# Side-chain changes in an antibody Fv against bacteriophage lambda head decoration protein D

Target, bacteriophage lambda head decoration protein D: MTLETYTPDTRFATSEPAYTTEITIASGEDLAALTPLGQLTATGEFVEWAPGAADGSEVATRMTVAAVDATGGAVVTQAYKSGCFNTDLVVWGAATALQKSLAFAGTPISVQTAG

Starting Fv, with heavy (HC) and light (LC) chains each numbered sequentially: VH: EVQLQESGPSLVKPSQTLSLTCSVTGDSITSDRWSWIRKFPGNKLEYMGYISYSGYAIYHPSLKSRISITRDTSKNQYYLQLNSVTTEDTATYYCASYRGHVWGAGTTVTVSS VL: DIVLTQSPATLSVTPGDSVSLSCRASQSIIITLHWYQQKSHESPRLLIKYASTLLSGIPSRFSGSGSGTDFTLSINSVETEDFGMYFCQQRNYEPSTFGGGTKLEIK

Modelled complex:
Amino acid sequence: MTLETYTPDTRFATSEPAYTTEITIASGEDLAALTPLGQLTATGEFVEWAPGAADGSEVATRMTVAAVDATGGAVVTQAYKSGCFNTDLVVWGAATALQKSLAFAGTPISVQTAG
Amino acid sequence: EVQLQESGPSLVKPSQTLSLTCSVTGDSITSDRWSWIRKFPGNKLEYMGYISYSGYAIYHPSLKSRISITRDTSKNQYYLQLNSVTTEDTATYYCASYRGHVWGAGTTVTVSS
Amino acid sequence: DIVLTQSPATLSVTPGDSVSLSCRASQSIIITLHWYQQKSHESPRLLIKYASTLLSGIPSRFSGSGSGTDFTLSINSVETEDFGMYFCQQRNYEPSTFGGGTKLEIK
Repeated sequence: MTLETYTPDTRFATSEPAYTTEITIASGEDLAALTPLGQLTATGEFVEWAPGAADGSEVATRMTVAAVDATGGAVVTQAYKSGCFNTDLVVWGAATALQKSLAFAGTPISVQTAG
Repeated sequence: EVQLQESGPSLVKPSQTLSLTCSVTGDSITSDRWSWIRKFPGNKLEYMGYISYSGYAIYHPSLKSRISITRDTSKNQYYLQLNSVTTEDTATYYCASYRGHVWGAGTTVTVSS
Repeated sequence: DIVLTQSPATLSVTPGDSVSLSCRASQSIIITLHWYQQKSHESPRLLIKYASTLLSGIPSRFSGSGSGTDFTLSINSVETEDFGMYFCQQRNYEPSTFGGGTKLEIK
């Protein structure tokens, strides 16, 4: 998150409250705000959601609040654990439309177009 | 300082398997995801695939039937195998960190009889 | 596959000129567009991530803009070290793809 700019935040699709929790982002990650995250089963660290993987990162359960640069090592940051977000502003990464539609199924996070 | 270096043959005959090694220094191979990318004559780049934090590999769908990316954490190396090559596989092959922050120098592989 | 169309294919300029390089996606990729520079006899170098975020150590004369399908890399006052190839990359849809490149060359 930069303190140099102010832009009204339109990331939410509804007025539903969004809650955050502390997580550790794995070394090597370099993420934009609103990036879906999966948790590595081997370490408990979070990485960009990777549908089709088999290491835990394939299950999206959190989303970044702010940009995170972990290229110099793992970083502790706040991540969303709930809320309803504008899917058009979510940084989905390399995923199919079907994978995106299923990403947060069964979690307290939901995505939709803003109404 | 993280450094990547490709090694392997510069010439491979058609129908053979292309095998390349990427040696990683300055970082543990388990601390990132690592990619193979190739550049064809004419400057066309193709993302071939990557190996994840856990050693699980993800491949470009058009290559999936003949590509393998693996690693050896004790040597801090990861590998590309490309089976059944043709002259259309002639390219410069790069290893790179997944997000593109670090690249190897590249190695040119020619496929010809 | 998402096609990234870069234009122009070649851009001939004098040092000190300001330039814009275009990358157009065949469908929306939101902001998952990254820009690379590749100079002669070197490997690619990441300049801009997520359409507009400049990497640490990249001169401020470089900037990126756009979202959706139309993206621009701008260089304000080209320096002699800036000549080379420029590629865009998307990672919004599998497989990740690159544009065909723009060659920035001295006039």

Every structure and binding outcome here is a prediction drawn from a modelled interface, not a measurement.

## 1. HC His101Gly

With HC His101Gly, modelled binding to the target drops. In CDR-H3, the histidine hydrogen-bonds to target Asp30 and rests against target Thr71, whereas glycine keeps no stable contact. Removing the side chain probably leaves this acidic loop less well paired, and the starting design remains the running best.

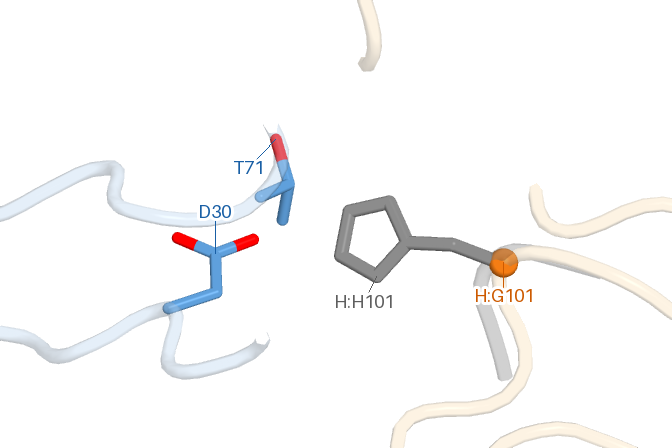
HC His101Gly beside target Asp30 and Thr71, with the old side chain gray, the new one orange and target residues blue. Only one of the repeated predictions is pictured each time, with dashes for its possible hydrogen bonds; the text counts only contacts that most of the models share.

## 2. HC Ser54Arg

Swapping in HC Ser54Arg is predicted to leave a much weaker binder. The CDR-H2 serine sits against target Asp55 and hydrogen-bonds to it, but the variant cannot be placed reliably on the target. Although arginine complements aspartate in charge, it may be too bulky for so close an approach.

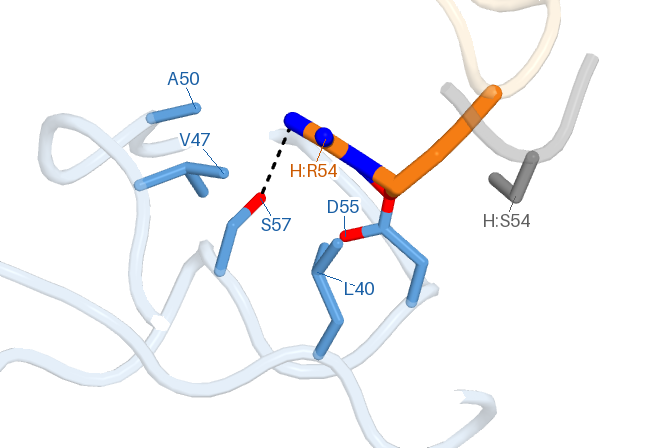
HC Ser54Arg with target Leu40, Val47 and Asp55.

## 3. HC Ser52Tyr/HC Ser54Val/LC Arg91Lys

HC Ser52Tyr/HC Ser54Val/LC Arg91Lys amounts to a large downgrade in predicted binding. In the running best, both CDR-H2 serines hydrogen-bond to target Asp55, while LC Arg91 in CDR-L3 forms a salt bridge with target Glu48 and a backbone hydrogen bond with target Ala94. No dependable complex emerges for the variant. Crowding near target Asp55 is plausible, but no single change can be blamed.

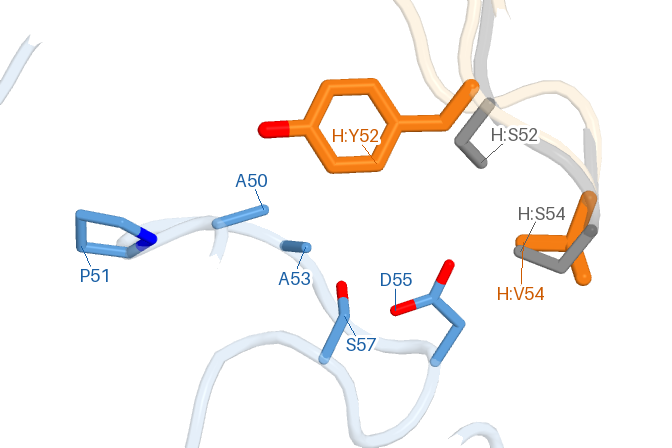
HC Ser52Tyr/HC Ser54Val with target Ala53, Asp55 and Ser57.

## 4. HC His101Thr

The binder with HC His101Thr is expected to bind far less avidly than the running best. Its position on the target is uncertain, so its contacts are unknown. Threonine can hydrogen-bond but may be too short to reach target Asp30 and Thr71 as histidine does. Why it fares worse than glycine is unexplained.

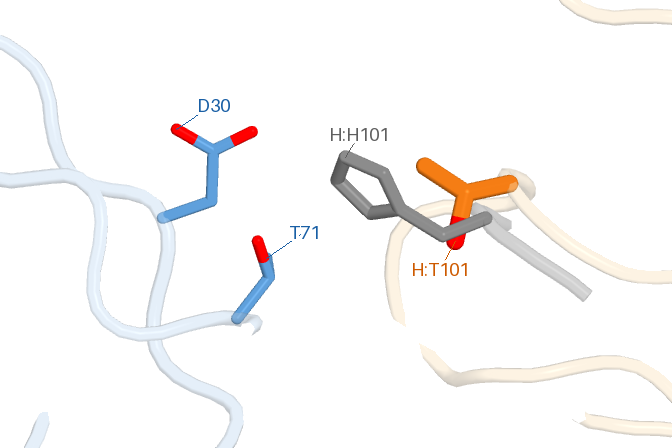
HC His101Thr with target Asp30 and Thr71.

## 5. HC Asp32Tyr/HC Arg99Phe/LC Tyr50Arg

Introducing HC Asp32Tyr/HC Arg99Phe/LC Tyr50Arg lowers computed binding. HC Tyr32 in CDR-H1 keeps the contact with target Gly28 and adds a hydrogen bond to its backbone. LC Arg50 in CDR-L2 still lies against target Leu31 and Ala32 and gains a salt bridge with target Asp30.

In CDR-H3, HC Phe99 covers target Glu29 through Leu31 but lacks the arginine's salt bridges to target Glu29 and Glu48 and its hydrogen bond to the target Asp30 backbone. Target Glu48 also exchanges LC Arg91 for HC Arg33 as a partner. Placing a nonpolar ring among these carboxylates may outweigh the gains.

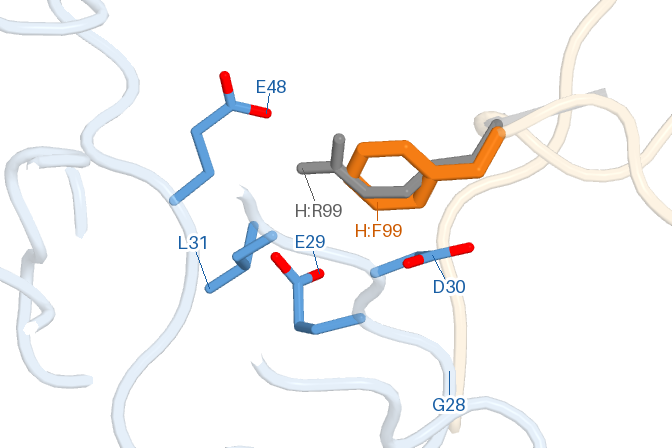
HC Arg99Phe with target Glu29, Asp30, Leu31 and Glu48.

## 6. HC Ser31Asn/HC Arg33Tyr/LC Tyr50Met

For HC Ser31Asn/HC Arg33Tyr/LC Tyr50Met, binding is expected to decrease sharply, and the modelled complex is unreliable. Beforehand, HC Ser31 only grazes target Ser27 and Gly28, and LC Tyr50 rests on target Leu31 and Ala32. HC Arg33 in CDR-H1 pairs with target Glu29 and hydrogen-bonds to the target Glu48 backbone. Losing its charge is a plausible cause, though it is not tested alone.

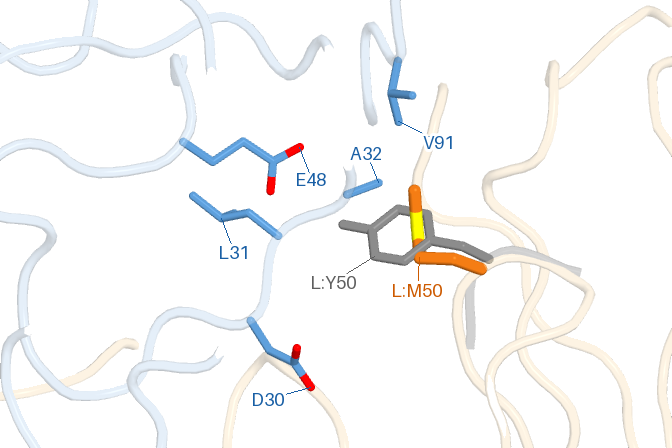
LC Tyr50Met, with the variant overlaid on the earlier design's pose, beside target Leu31, Ala32 and Val91.

## 7. HC Asp32Ala/LC Ile30Val

With HC Asp32Ala/LC Ile30Val, modelled binding falls. Alanine gives up the contact with target Gly28, and the CDR-L1 valine, like isoleucine, only skims the target around Asp88 to Val90. Elsewhere, HC Tyr53 lets go of target Ala26 and Ser27, although new polar contacts form. Reduced packing along that target loop may account for the decline.

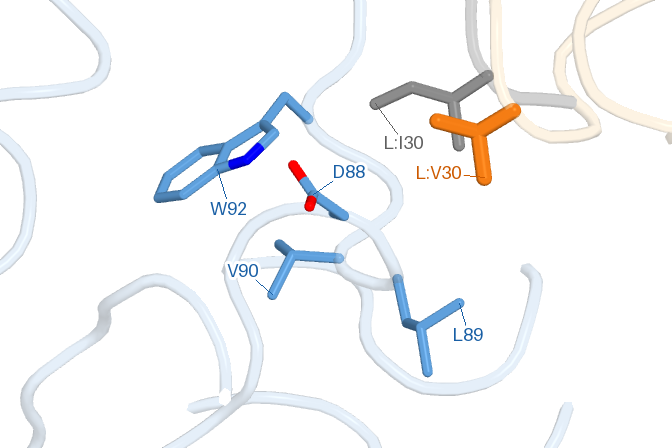
LC Ile30Val with target Asp88, Leu89 and Val90.

## 8. HC Tyr98Val

Swapping in HC Tyr98Val is predicted to weaken the binder greatly. This CDR-H3 tyrosine only brushes target Glu48, valine makes no lasting contact, and other binder residues even gain interactions. The contacts therefore do not explain the result. The ring may instead support the shape of CDR-H3.

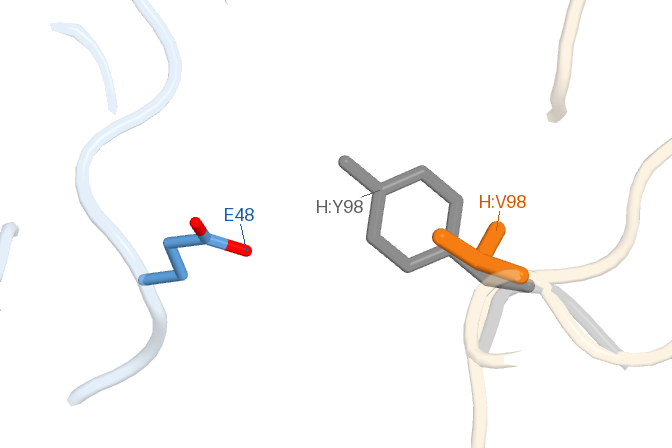
HC Tyr98Val with target Glu48.

## 9. HC Ser31Asn/HC His101Arg/LC Thr32Asn

HC Ser31Asn/HC His101Arg/LC Thr32Asn is an upgrade to predicted binding and becomes the running best. HC Arg101 replaces the histidine's hydrogen bond to target Asp30 with a salt bridge while staying against target Thr71. HC Asn31 in CDR-H1 and LC Asn32 in CDR-L1 turn glancing contacts into packing against target Ser27 and Val91, respectively.

A long cationic side chain and closer packing plausibly suit these loops, although their contributions cannot be separated. The gain comes despite loss of the salt bridge between LC Arg91 and target Glu48.

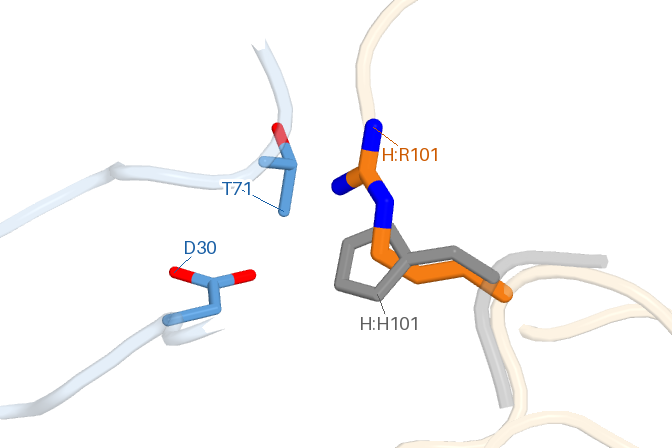
HC His101Arg with target Asp30 and Thr71.

## 10. HC Ile58Glu

The binder with HC Ile58Glu is expected to bind less avidly than the running best. The CDR-H2 isoleucine makes only slight contact with target Pro51, and glutamate is similarly loose against target Pro51, Gly52 and Ala53. This stretch offers no positive charge, so the carboxylate may shed water without compensation.

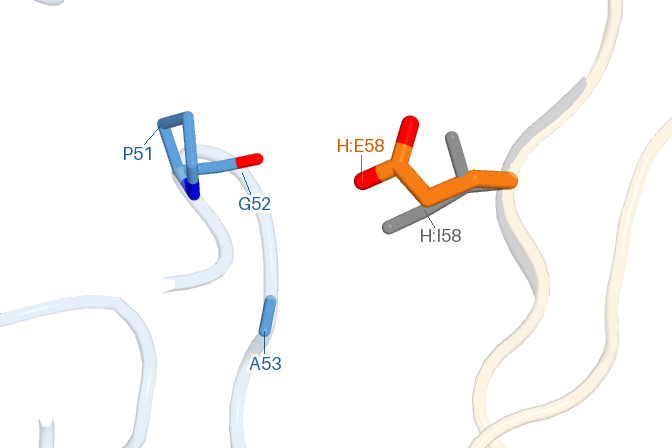
HC Ile58Glu with target Pro51, Gly52 and Ala53.

## 11. LC Ile31Phe/LC Asn32Arg

Introducing LC Ile31Phe/LC Asn32Arg markedly lowers computed binding. Both CDR-L1 positions press against target Val91 in the running best, whereas the variant has no trustworthy bound orientation. Two larger side chains, one of them charged, may fit poorly around this small hydrophobic residue.

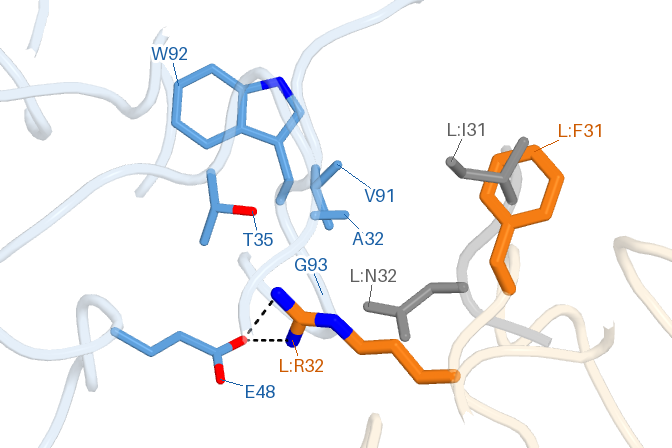
LC Ile31Phe/LC Asn32Arg with target Ala32, Glu48, Val91 and Trp92.

## 12. HC Ser54Arg/HC Tyr56Phe

For HC Ser54Arg/HC Tyr56Phe, binding is expected to fall far below the running best. Arginine lies against target Ala42 and Asp55 but loses the serine's hydrogen bond and forms no salt bridge. Phenylalanine keeps the contact with target Ala54, yet loses the tyrosine's hydrogen bond to the target Gly52 backbone and its packing against target Gly52 and Ala53. Given variant 2, the arginine alone could explain much of the decline.

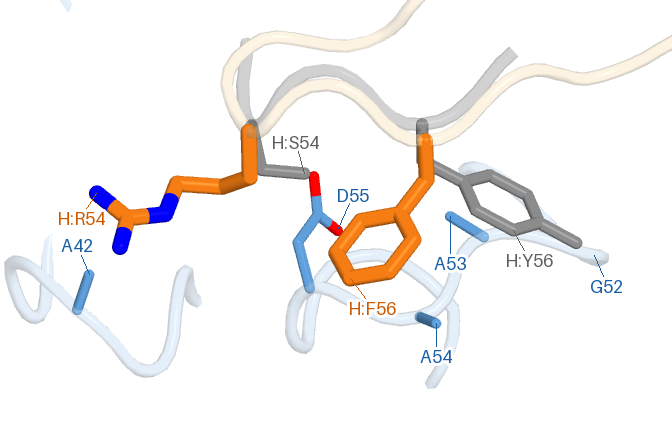
HC Ser54Arg/HC Tyr56Phe with target Ala42, Gly52, Ala54 and Asp55.

## 13. HC Ser52Asp/LC Glu94Asp

With HC Ser52Asp/LC Glu94Asp, modelled binding holds about steady, and the running best is retained. Where serine only grazes target Asp55, HC Asp52 contacts target Ala53 and Asp55 and hydrogen-bonds to the target Ala54 backbone. However, it brings like charges together, and HC Ser54 and HC Tyr56 lose their hydrogen bonds to the target. In CDR-L3, LC Asp94 trades packing and a backbone hydrogen bond at target Ala95 for contact with target Ala94. Gains and losses appear to cancel.

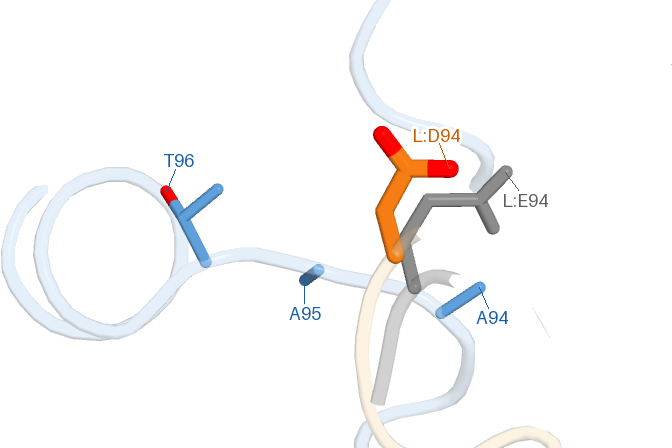
LC Glu94Asp with target Ala94, Ala95 and Thr96.

## 14. HC Ser52Pro/HC Tyr53Ser/HC Tyr56Gln

Swapping in HC Ser52Pro/HC Tyr53Ser/HC Tyr56Gln is predicted to give a far weaker binder. HC Tyr53 covers target Glu29, Leu40 and Val47 and hydrogen-bonds to target Glu29 and the target Ser27 backbone. Its replacement only hydrogen-bonds to target Asp55, while HC Ser54 loses that bond. Proline makes no stable contact, and glutamine merely skims the target Gly52 to Ala54 stretch that HC Tyr56 holds. Removing both rings probably strips CDR-H2 of much of its packing surface.

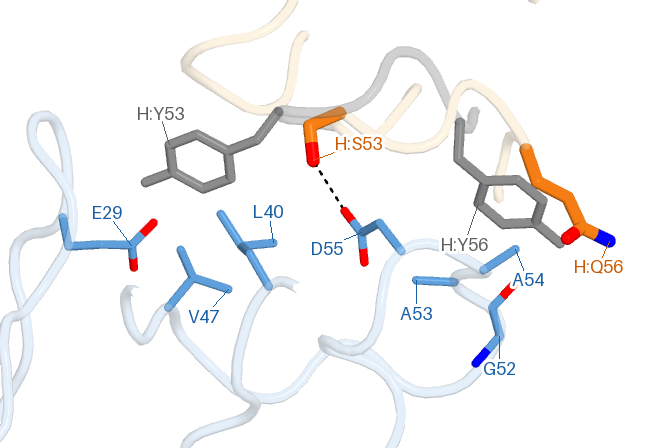
HC Tyr53Ser/HC Tyr56Gln with target Glu29, Leu40, Val47, Gly52 and Asp55.

## 15. LC Ile30Tyr

LC Ile30Tyr represents an upgrade in predicted binding and is carried forward. Isoleucine contacts target Asp88 and Leu89, whereas tyrosine spreads across target Leu89, Val90 and Val91. The broad ring likely covers this hydrophobic stretch better, consistent with the marginal contact of the smaller valine in variant 7. Here the gain belongs to a single change.

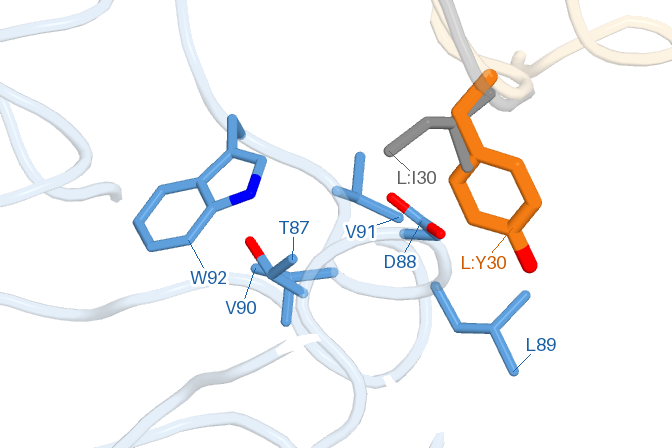
LC Ile30Tyr with target Asp88, Leu89, Val90 and Val91.

## 16. HC Asp32Glu/HC Arg33Ile

The binder with HC Asp32Glu/HC Arg33Ile is expected to bind much less avidly than the running best, and its placement is unresolved. The first change lengthens an acidic side chain resting on target Gly28. The second removes the side chain that engages target Glu29 and the target Glu48 backbone. As in variant 6, loss of HC Arg33 is the likely, though not isolated, cause.

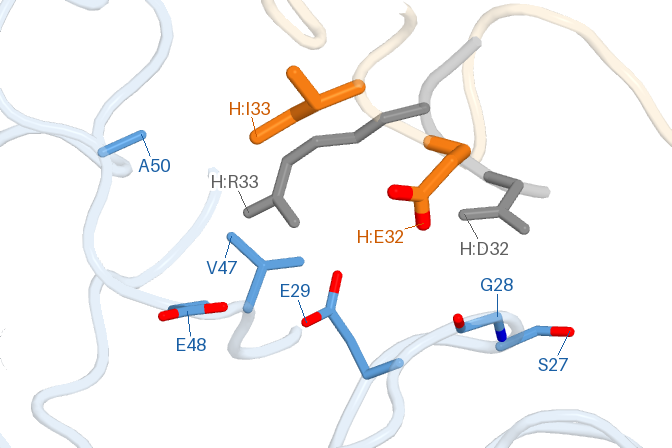
HC Asp32Glu/HC Arg33Ile with target Gly28, Glu29 and Glu48.

## 17. HC Ser54Lys/LC Tyr50His/LC Arg91Glu

Introducing HC Ser54Lys/LC Tyr50His/LC Arg91Glu greatly lowers computed binding and yields no credible complex. In the running best, HC Ser54 hydrogen-bonds to target Asp55, and LC Arg91 shares a backbone hydrogen bond with target Ala94. LC Tyr50 bonds to the target Asp30 backbone and covers target Leu31, Ala32 and Val91. A long lysine, a smaller ring and an added negative charge near an acidic surface could each contribute.

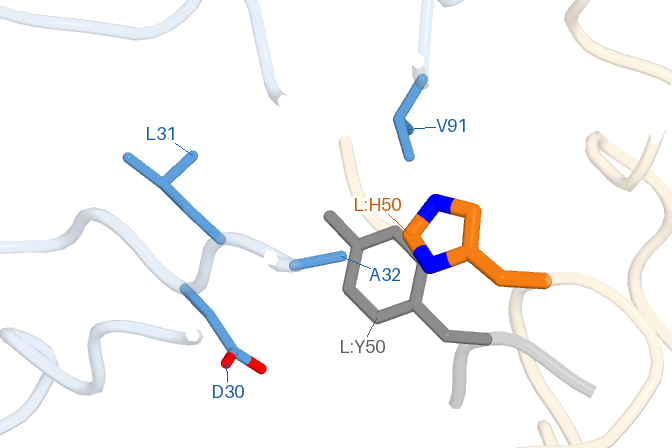
LC Tyr50His with target Asp30, Leu31, Ala32 and Val91.

## 18. HC Arg99Tyr/LC Glu94Trp

For HC Arg99Tyr/LC Glu94Trp, binding is expected to increase, and both changes are kept. Tyrosine replaces the salt bridges to target Glu29 and Glu48 with hydrogen bonds and lies along target Gly28 to Asp30. Unlike the phenylalanine of variant 5, it still offers these carboxylates a polar partner, which may be why the ring is accommodated.

LC Trp94 keeps contact with target Ala94 but not Ala95, and it removes a negative charge facing an acidic target. HC Arg101 also gains a salt bridge with target Asp69. Either change, or both, may drive the improvement.

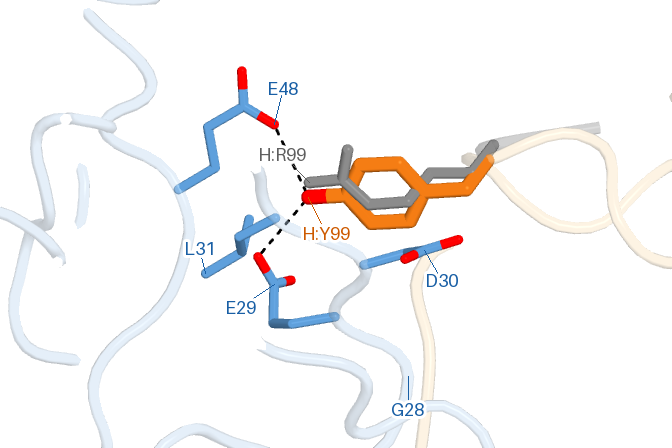
HC Arg99Tyr with target Gly28, Glu29, Asp30 and Glu48.

## Resulting design and target preferences

The overall best design combines the changes of variants 9, 15 and 18. It has a confidently modelled interface and is predicted to bind far better than the starting Fv.

Its sequence is: VH: EVQLQESGPSLVKPSQTLSLTCSVTGDSITNDRWSWIRKFPGNKLEYMGYISYSGYAIYHPSLKSRISITRDTSKNQYYLQLNSVTTEDTATYYCASYYGRVWGAGTTVTVSS VL: DIVLTQSPATLSVTPGDSVSLSCRASQSIYINLHWYQQKSHESPRLLIKYASTLLSGIPSRFSGSGSGTDFTLSINSVETEDFGMYFCQQRNYWPSTFGGGTKLEIK

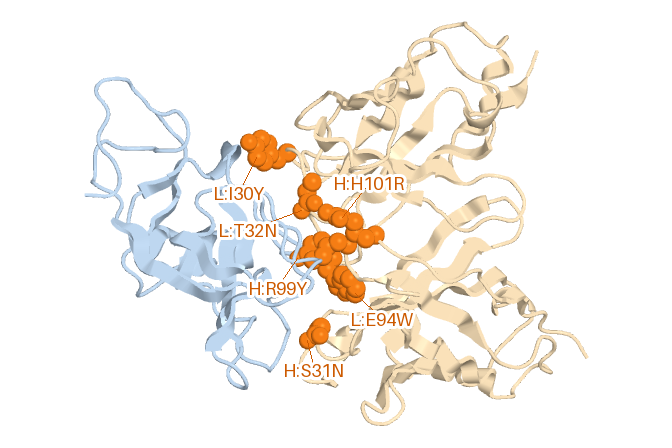
The whole final complex, with the target pale blue, the binder pale orange and side chains that differ from the start as orange spheres.

The predictions favor cationic or hydrogen-bonding partners for the target's acidic residues. HC Arg33 meets target Glu29, HC Arg101 meets target Asp30 and Asp69, and framework residue LC Lys49 also pairs with target Asp30. At HC position 99, tyrosine serves target Glu29 and Glu48 without a charge. Beside target Asp55, the preference is for a small polar serine at HC position 54.

On the nonpolar surfaces, the predictions favor tyrosine: HC Tyr53 on target Leu40 and Val47, HC Tyr56 on target Ala53 and Ala54, LC Tyr50 on target Leu31 and Ala32, and LC Tyr30 on target Leu89 to Val91. The medium-sized LC Ile31 and LC Asn32 complete the packing around target Val91.

Single changes argue against arginine at HC position 54, glycine or threonine at HC position 101, glutamate at HC position 58, and valine in place of HC Tyr98, despite that tyrosine's slight contact. Less certainly, because the evidence comes from combined changes, the predictions disfavor replacing HC Arg33, removing the interface tyrosines, or enlarging LC positions 31 and 32 together.